Side-chain substitutions in an antibody Fv directed at the firefly protein sleepless

A protein surface that mixes exposed hydrophobic groups with acidic and basic side chains poses a double problem: a binder has to cover the nonpolar parts without burying a charge that lacks a partner. The site considered here, on the protein sleepless from Lampyrinae, was such a surface.

Target sequence: MNLKFTFSLLMLLFSLHSAHSIKCWDCRSDFDPKCGHPFDNSTFPITDCNFIDTFQGKSKGCRIMKKKENDIWIYNRSCAPPEEPQFDSERALCSNSNVECHTCYKNGCNSF

Starting Fv: VH: QVQLQESGPGLVAPSQSLSITCTVSGFSLTDYNVNWVRQPPGKGLEWLGMISFTGNTGYNSALKSRLSISKDNSKSQVFLKMNSLHTDDTARYYCARSWWSPIDYWGQGTTLTVSS VL: DIVLTQSPASLSASVGETVTITCRASGNVFLSLAWYQQKQGKSPQLLVYYEKVLADGVPSRFSGSGSGTQYSLKINSLQPDDFGSYYCQHHERRSWTFGGGTKLEIK

In silico complex, binder last:
């Protein structure tokens, strides 16, 4: 096997891995009502989850959380964390009647 | 087993620079963020800054001009540098791991005394 | 940046009593509120996260509550080991802040 071919294949695989990072909307409706429902993404940049400070490059999805406060739903759109055993409690928290959560696994999917 | 351990000079004169090293084990610096937090004697916790798993940094805005955080992933070390020390910088300095914030593991801390 | 104001700054209570420590935020924290316990001479330890989820190994006599900008840590049936300082923390949106702390002293 040619060494230059194997090196080029490895660089290609590395590039493909980087190109497959998940991209998600990142906003809150209490800061900007366009983040609420219906979602108006016209003023928000999409976020690459591999490059935000609080997420490892292991994020594979996007998330919508909404929390009811004073009879008003507040939306939080973000990258979803990978499932980690020590903090898997987010699923238990999201079962609360005042909190709704949705996870999805395509670029920009947290728009609904 | 997750551990963080701080190592620093203990005593430094005013106007000099501080350098503290945090050595971590039980996890990779490419998977977690590391925070720096200080606590003056008898006072509360003050967040200084962080370095993310990707190497991005964030700093407490009041201290930003004097702080620098860096890391060496291969040595499992995180570095805090602070310039132009004052006696008010006397505190215990902690390094601490986070993933989804909150901070889940703290070092024991190392005491810095700034005195002439 | 979100500012956290804890109250009271200190309190004394007897073993077996129930106490409540409060944390007021200058803006909505949206689940990103944690509580830490610091026993004298020791490093802080995570107690509660996501407003009300207990960290592993934390007794159920501790509970977090609140919403929006008003949050509380409740400690039922105080034990001698609960003496120390308690801190709330906001930990999202790169605006990381601690409350000023509450010192709990046993009468």
């Amino acid at each position: 096997m040619n060494l230059k071919f194997t090196f080029s294949l490895l660089m290609l695989l590395f590039s493909l891995h980087s190109a497959h990072s998940i991209k998600c909307w990142d906003c809150r409706s209490d800061f900007d009502p366009k983040c609420g429902h219906p979602f108006d993404n016209s003023t928000f940049p999409i976020t690459d989850c591999n490059f935000i400070d609080t997420f490892q490059g292991k994020s594979k999805g996007c998330r919508i959380m909404k929390k009811k406060e004073n009879d008003i739903w507040i939306y939080n759109r973000s990258c979803a964390p990978p499932e980690e055993p020590q903090f898997d409690s987010e699923r238990a928290l999201c079962s609360n009647s005042n909190v709704e959560c949705h996870t999805c696994y395509k670029n920009g999917c947290n728009s609904f | 087993q997750v551990q963080l351990q701080e190592s620093g000079p203990g005593l430094v004169a005013p106007s000099q620079s501080l350098s503290i090293t945090c050595t971590v084990s039980g996890f990779s610096l490419t998977d977690y963020n590391v925070n720096w937090v200080r606590q003056p004697p008898g006072k509360g916790l003050e967040w200084l800054g962080m370095i993310s798993f990707t190497g991005n940094t964030g700093y407490n805005s009041a201290l930003k001009s004097r702080l620098s955080i860096s890391k060496d992933n291969s040595k499992s070390q995180v570095f805090l540098k602070m310039n132009s020390l004052h006696t008010d910088d006397t505190a215990r300095y902690y390094c601490a791991r986070s993933w989804w914030s909150p901070i889940d593991y703290w070092g024991q801390g190392t005491t810095l005394t700034v005195s002439s | 940046d979100i500012v956290l104001t804890q109250s009271p700054a200190s309190l004394s209570a007897s073993v077996g009593e129930t106490v409540t420590i409060t944390c007021r935020a200058s803006g909505n924290v949206f689940l990103s509120l944690a509580w830490y316990q610091q026993k004298q001479g020791k490093s802080p330890q995570l107690l509660v996260y996501y407003e009300k989820v207990l960290a592993d190994g934390v007794p159920s006599r501790f509970s977090g509550s609140g919403s929006g900008t008003q949050y509380s840590l409740k400690i039922n049936s105080l034990q001698p080991d609960d003496f120390g300082s308690y801190y709330c923390q906001h930990h999202e949106r790169r605006s990381w802040t601690f409350g000023g702390g509450t010192k709990l002293e046993i009468k």

Residues were numbered sequentially along each chain, not by an antibody scheme, and binder residues are marked heavy or light. All structures and the effect of every substitution came from computational prediction, not from measurement.

In the starting model, the heavy chain lay against target F55 to G57 and A80 to F87. Light F30 and L31 covered a patch around target M65, and light E51 formed a salt bridge with target K67. Each variant was compared with its parent, the best design up to that point.

Light F30→N was predicted to bind more weakly and was dropped. The phenyl ring had rested on target M65, K66, K67, I74 and N76, whereas the variant could not be placed with confidence. A small amide was probably a poor cover for these largely aliphatic side chains.

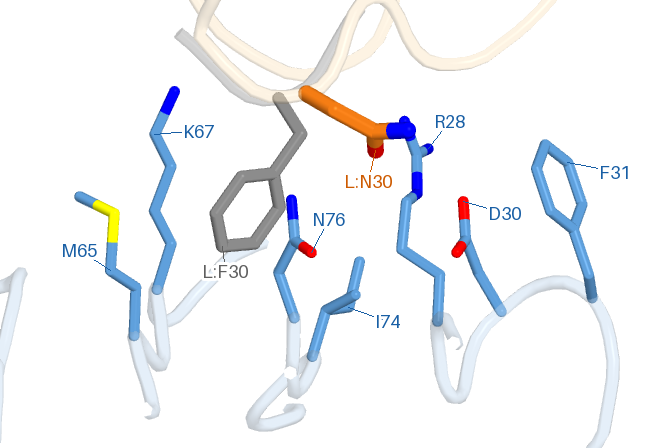
Light F30→N laid onto the parent's pose, with the old side chain in gray, the new one in orange and target residues, including M65, K67 and I74, in blue. Only one of the repeated predictions is pictured each time, with dashes for its possible hydrogen bonds; the text follows the consensus of the predictions, so the two can differ.

Heavy N33→G + heavy S101→T + light H91→Y was strongly favored by the calculation and became the parent. Heavy N33 had only grazed target D53, and none of the new residues made a steady contact. Elsewhere, heavy T54 gained packing and a hydrogen bond to the backbone of target N50, and heavy W100 reached target G57. The loops may have settled differently, but no single substitution could be credited.

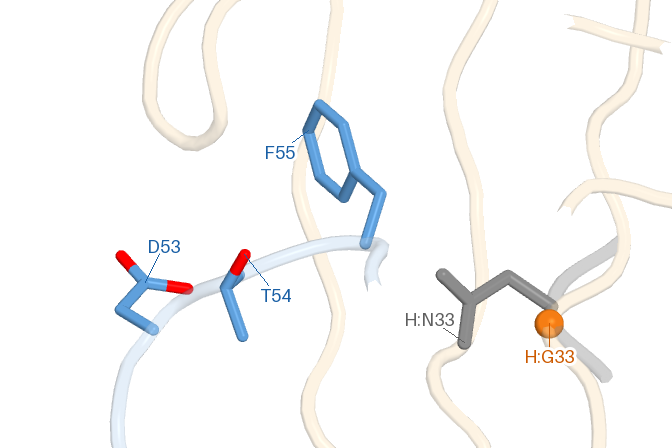
Heavy N33→G beside target D53, T54 and F55.

Light V29→L + light V53→G + light R93→I was predicted to bind much more weakly. The valines had brushed target R28 and L93, respectively, and their replacements made no steady contact. Light I93 still lay against target T54 but could not keep the arginine's salt bridge to target D26, and heavy-chain hydrogen bonds to the target backbone at N50 and K58 disappeared. The lost charge pair was one plausible cause.

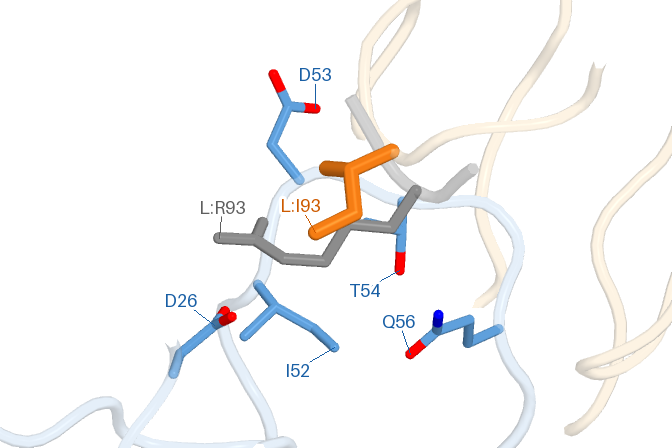
Light R93→I near target D26, D53 and T54.

The calculation strongly disfavored heavy W100→M + light Y49→D + light R93→Y, which had no reliable pose. Heavy W100 had spread across target G57 to S59 and C79 to P82, hydrogen bonding to the backbone, while light Y49 had no steady partner. Losing either the broad indole or the salt bridge from light R93 to target D26 could have contributed.

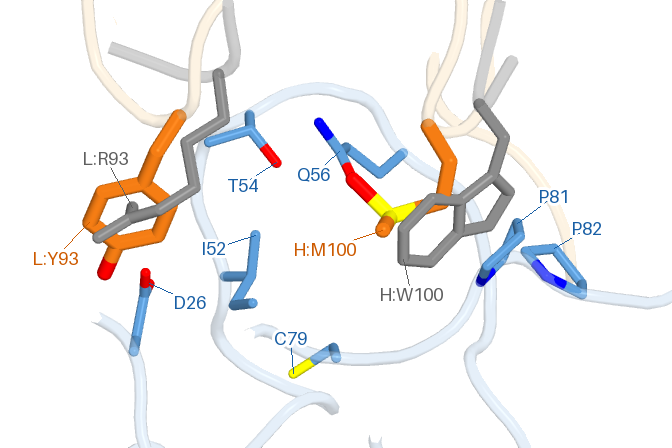
Heavy W100→M and light R93→Y with target D26, T54, P81 and P82.

Heavy N56→T + light N28→I + light F30→D was predicted to bind much more weakly, and its placement was uncertain. Heavy N56 had been marginal, but light N28 had hydrogen bonded to target R28 and E69. The variant removed that amide and put a carboxylate where the light F30 ring had covered target M65 and I74, probably a costly place to bury a charge.

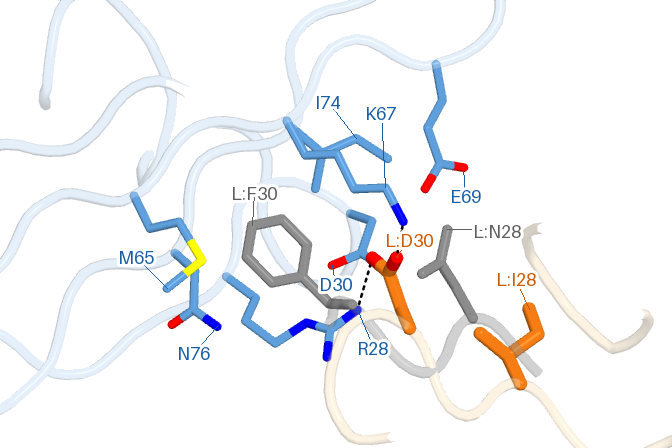
Light F30→D and light N28→I with target R28, M65, E69 and I74.

Light R93→H alone was disfavored by the calculation. Arginine had paired with target D26 and leaned on target T54, whereas the shorter, mostly neutral histidine only skimmed them and target D53. This suggested that reach and positive charge mattered beside these aspartates.

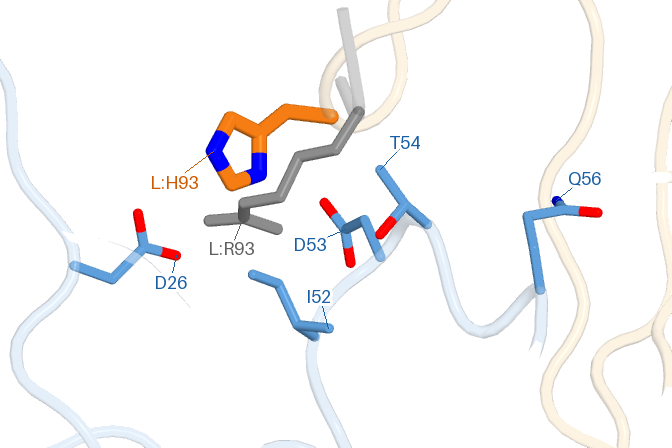
Light R93→H beside target D26, D53 and T54.

Light E51→M was predicted to bind far more weakly. The glutamate's salt bridge to target K67 was no longer possible, and no dependable pose emerged. Because methionine is similar in length, the missing negative charge was the likely cause.

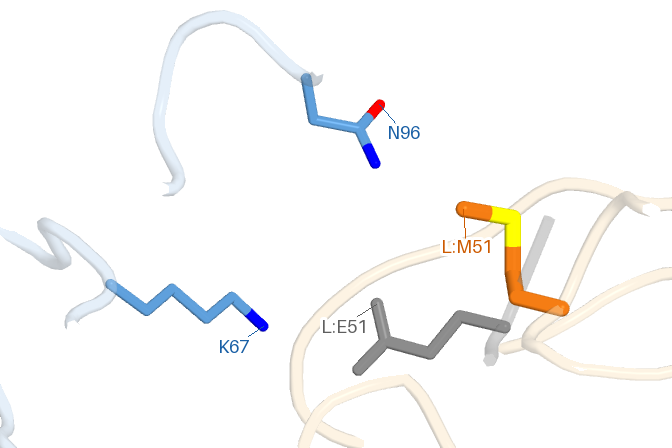
Light E51→M with target K67 and N96.

Light Y50→R was strongly disfavored. Tyrosine had rested against target L93, and the arginine variant could not be positioned reliably. A cation may have been unwelcome beside that leucine and the nearby target R63.

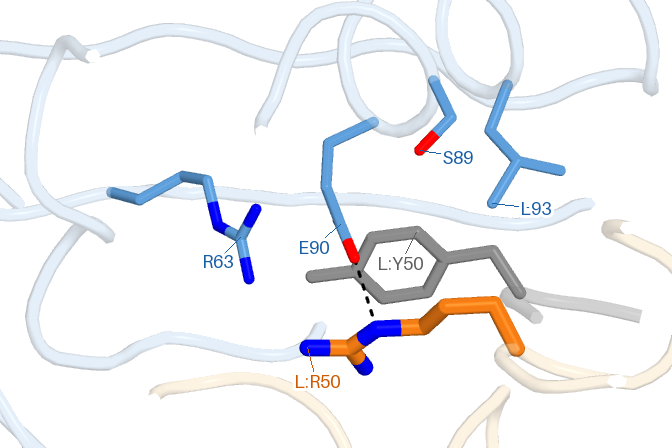
Light Y50→R among target R63, S89, E90 and L93.

Heavy D104→L left predicted binding about the same, and the parent was kept. Neither side chain held a steady contact, and gains elsewhere, such as a hydrogen bond from light Y50 to target R63, came with losses in heavy-chain packing. The acid appeared dispensable.

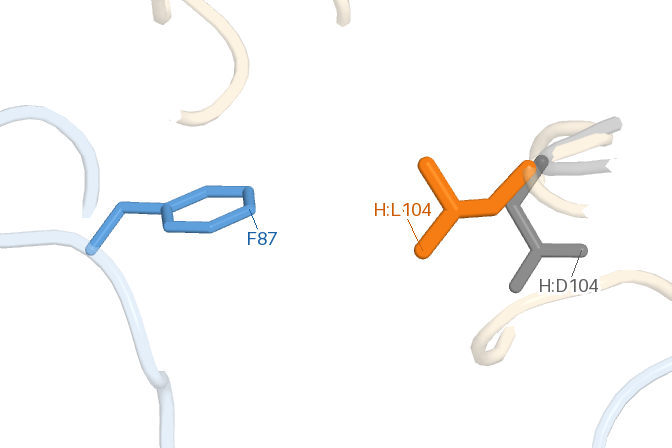
Heavy D104→L with target F87.

With light F30→M, predicted binding weakened. Methionine kept the ring's contacts with target R28, K67 and I74 but not those with M65 and N76, and light N28 lost its hydrogen bond to target E69. Hydrophobicity alone seemed insufficient without the breadth of a flat ring.

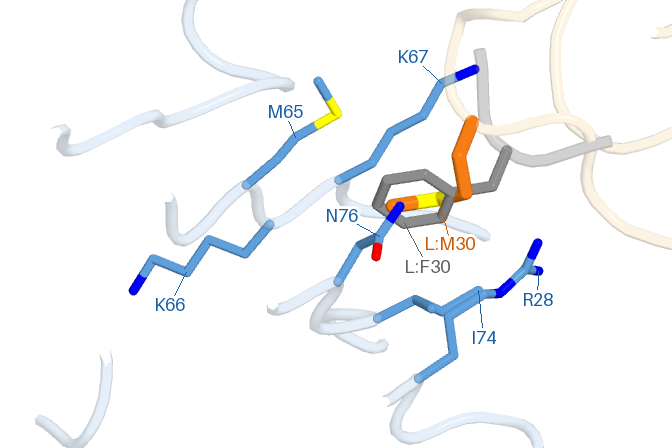
Light F30→M with target M65, K67, I74 and N76.

Light N28→D + light F30→I + light L31→Y was strongly disfavored by the calculation and gave no trustworthy pose. Light F30 and L31 had together covered target M65, K67, I74, L93 and V99. Reshaping both may have spoiled that fit, and the aspartate may have repelled target E69, although these effects could not be separated.

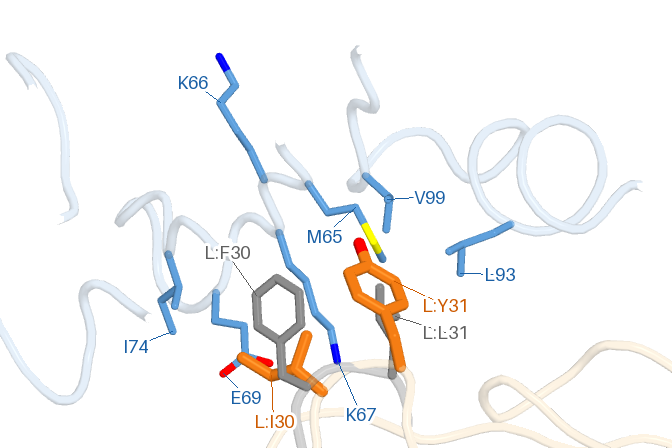
Light F30→I and light L31→Y laid onto the parent's pose, with target M65, K67, I74, L93 and V99.

Light K52→F was predicted to bind more tightly and was carried forward. Lysine had scarcely reached target N96, but phenylalanine lay across target L93, N96 and V99. Neighboring light V53 also closed onto target L93, and light F30 reached target Y75. The ring probably helped by covering nonpolar surface that the flexible, charged lysine had left open.

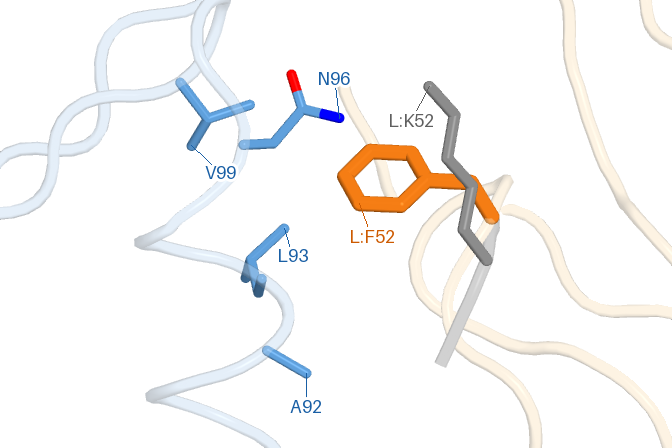
Light K52→F with target A92, L93, N96 and V99.

Heavy I103→K was favored by the calculation and joined the parent. Isoleucine had no steady partner, whereas lysine lay against target F87, an aromatic ring that can accommodate both methylene groups and a cation. Heavy D31 and Y32 gained hydrogen bonds to target K58 and E84, respectively, while heavy W100 let go of target G57 to S59. The benefit may have come partly from this rearrangement.

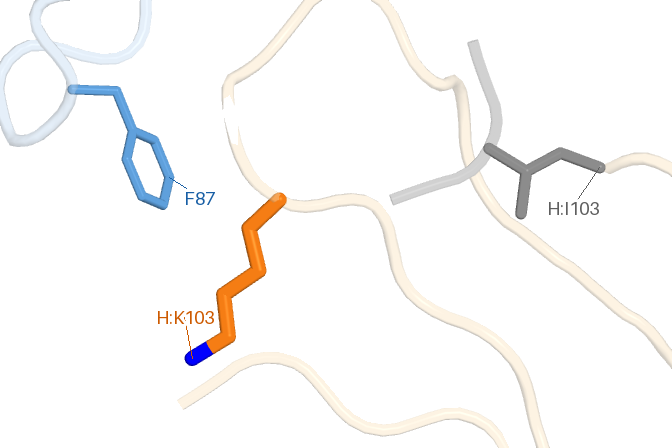
Heavy I103→K beside target F87, with the old binder laid onto the new pose.

Heavy S98→G + heavy T101→G + light S95→V made little difference to the calculation and was not retained. Glycine gave up the threonine's packing against target E84 and F87, while the other positions were marginal before and after. Heavy S52 and F53 also lost interactions with target Q56. The contacts did not explain why these losses were tolerated.

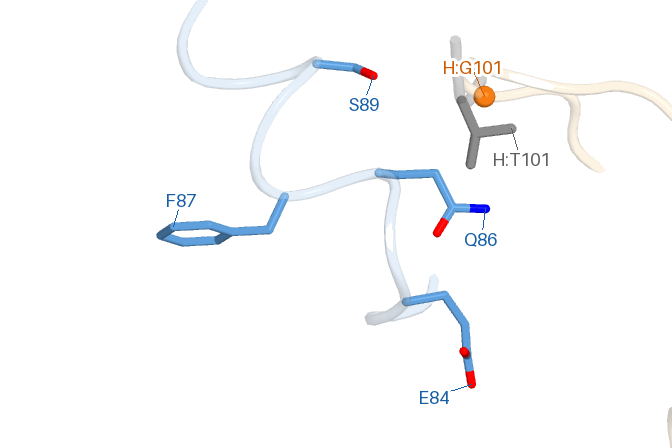
Heavy T101→G near target E84, F87 and S89.

Heavy W100→F was predicted to bind about as tightly as the parent, so tryptophan stayed. Both rings covered target F55, P81 and P82, suggesting that an aromatic face sufficed in this parent without the indole nitrogen.

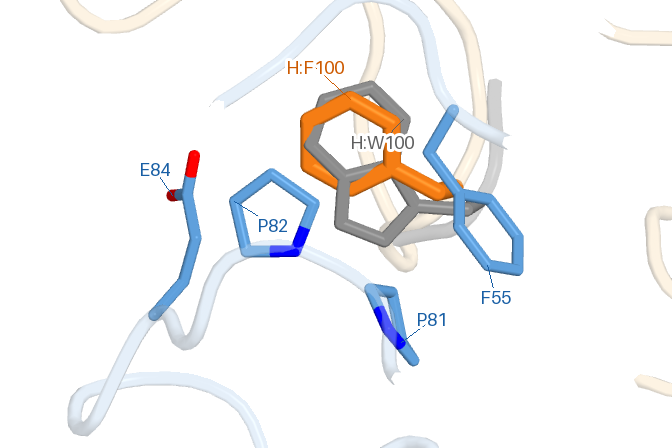
Heavy W100→F with target F55, P81 and P82.

The calculation was indifferent to light Y50→W, which was set aside. The larger ring kept target L93 and reached target F55, but light L31 lost target M65, possibly offsetting the gain.

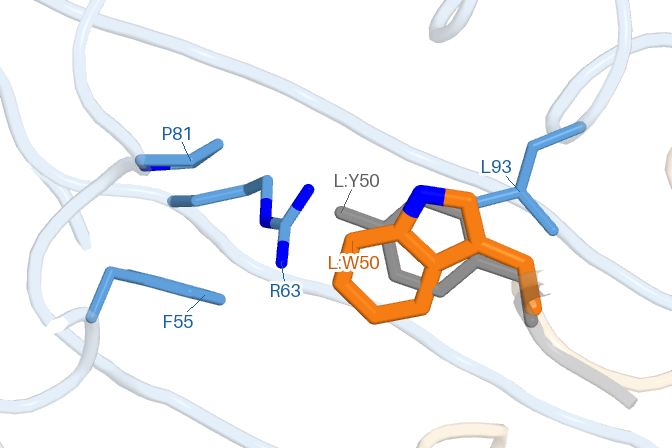
Light Y50→W with target F55, R63 and L93.

Heavy G33→N + heavy Y105→F + light F30→Q was predicted to bind more weakly, and the pose shifted. Heavy G33 had by then formed a backbone hydrogen bond with target Q56, which asparagine did not keep, while heavy position 105 remained peripheral. Light Q30 traded the ring's packing for hydrogen bonds to target D26, N76 and the backbone of C27 and R77. These apparently did not compensate for the losses, which included heavy-chain hydrogen bonds to target K58 and E84.

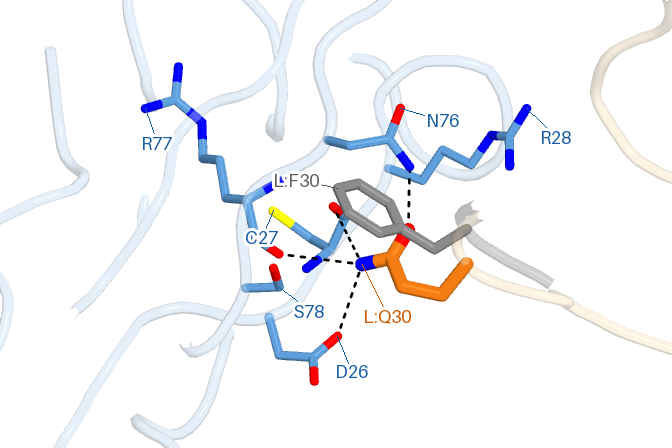
Light F30→Q with target D26, C27, N76 and R77, the old binder laid onto the new pose.

Light Y50→N left predicted binding essentially unchanged, and tyrosine was kept. Asparagine still rested on target L93. Since both a small amide and a large indole were tolerated, arginine had more likely been disfavored for its charge than its size, although it was tested in an earlier parent.

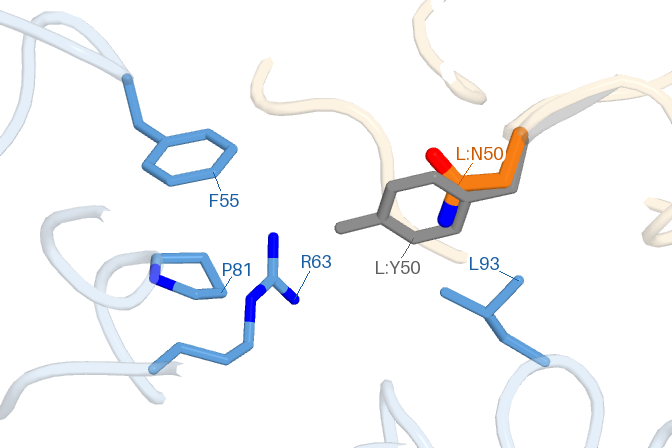
Light Y50→N with target F55, R63 and L93.

The best design carried heavy N33→G + heavy S101→T + heavy I103→K + light K52→F + light H91→Y. It was predicted to bind far more tightly than the starting Fv, with a confidently modelled interface.

Final Fv: VH: QVQLQESGPGLVAPSQSLSITCTVSGFSLTDYGVNWVRQPPGKGLEWLGMISFTGNTGYNSALKSRLSISKDNSKSQVFLKMNSLHTDDTARYYCARSWWTPKDYWGQGTTLTVSS VL: DIVLTQSPASLSASVGETVTITCRASGNVFLSLAWYQQKQGKSPQLLVYYEFVLADGVPSRFSGSGSGTQYSLKINSLQPDDFGSYYCQHYERRSWTFGGGTKLEIK

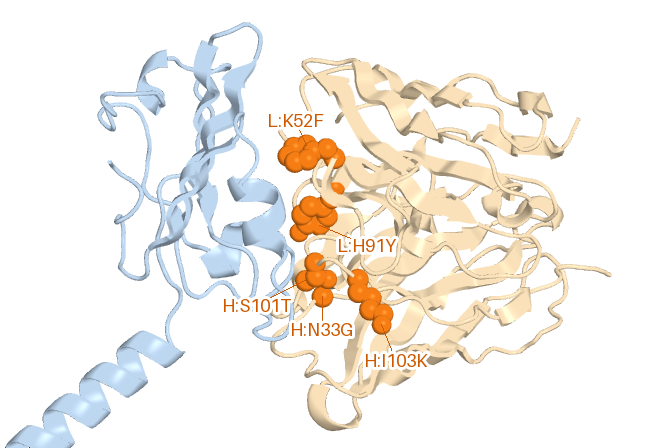
The final complex, with the target in pale blue, the binder in pale orange and side chains that differ from the start as orange spheres.

Overall, the predictions favored nonpolar cover flanked by matched charges. On the light chain, this meant phenylalanine at position 30 over target M65 and I74, another at 52 over target L93 and V99, an acid at 51 facing target K67, and arginine at 93 facing target D26. On the heavy chain, they favored lysine at 103 against target F87 and accepted either tryptophan or phenylalanine at 100 against target F55, P81 and P82. Heavy G33 and light Y91 ultimately hydrogen bonded to the target backbone around Q56, though neither was tested alone. Light position 50 and heavy positions 101 and 104 allowed some latitude. The changes to avoid, according to the predictions, were a polar or flexible replacement for light F30, the loss of the salt bridge from light E51 or R93, and a positive charge at light position 50.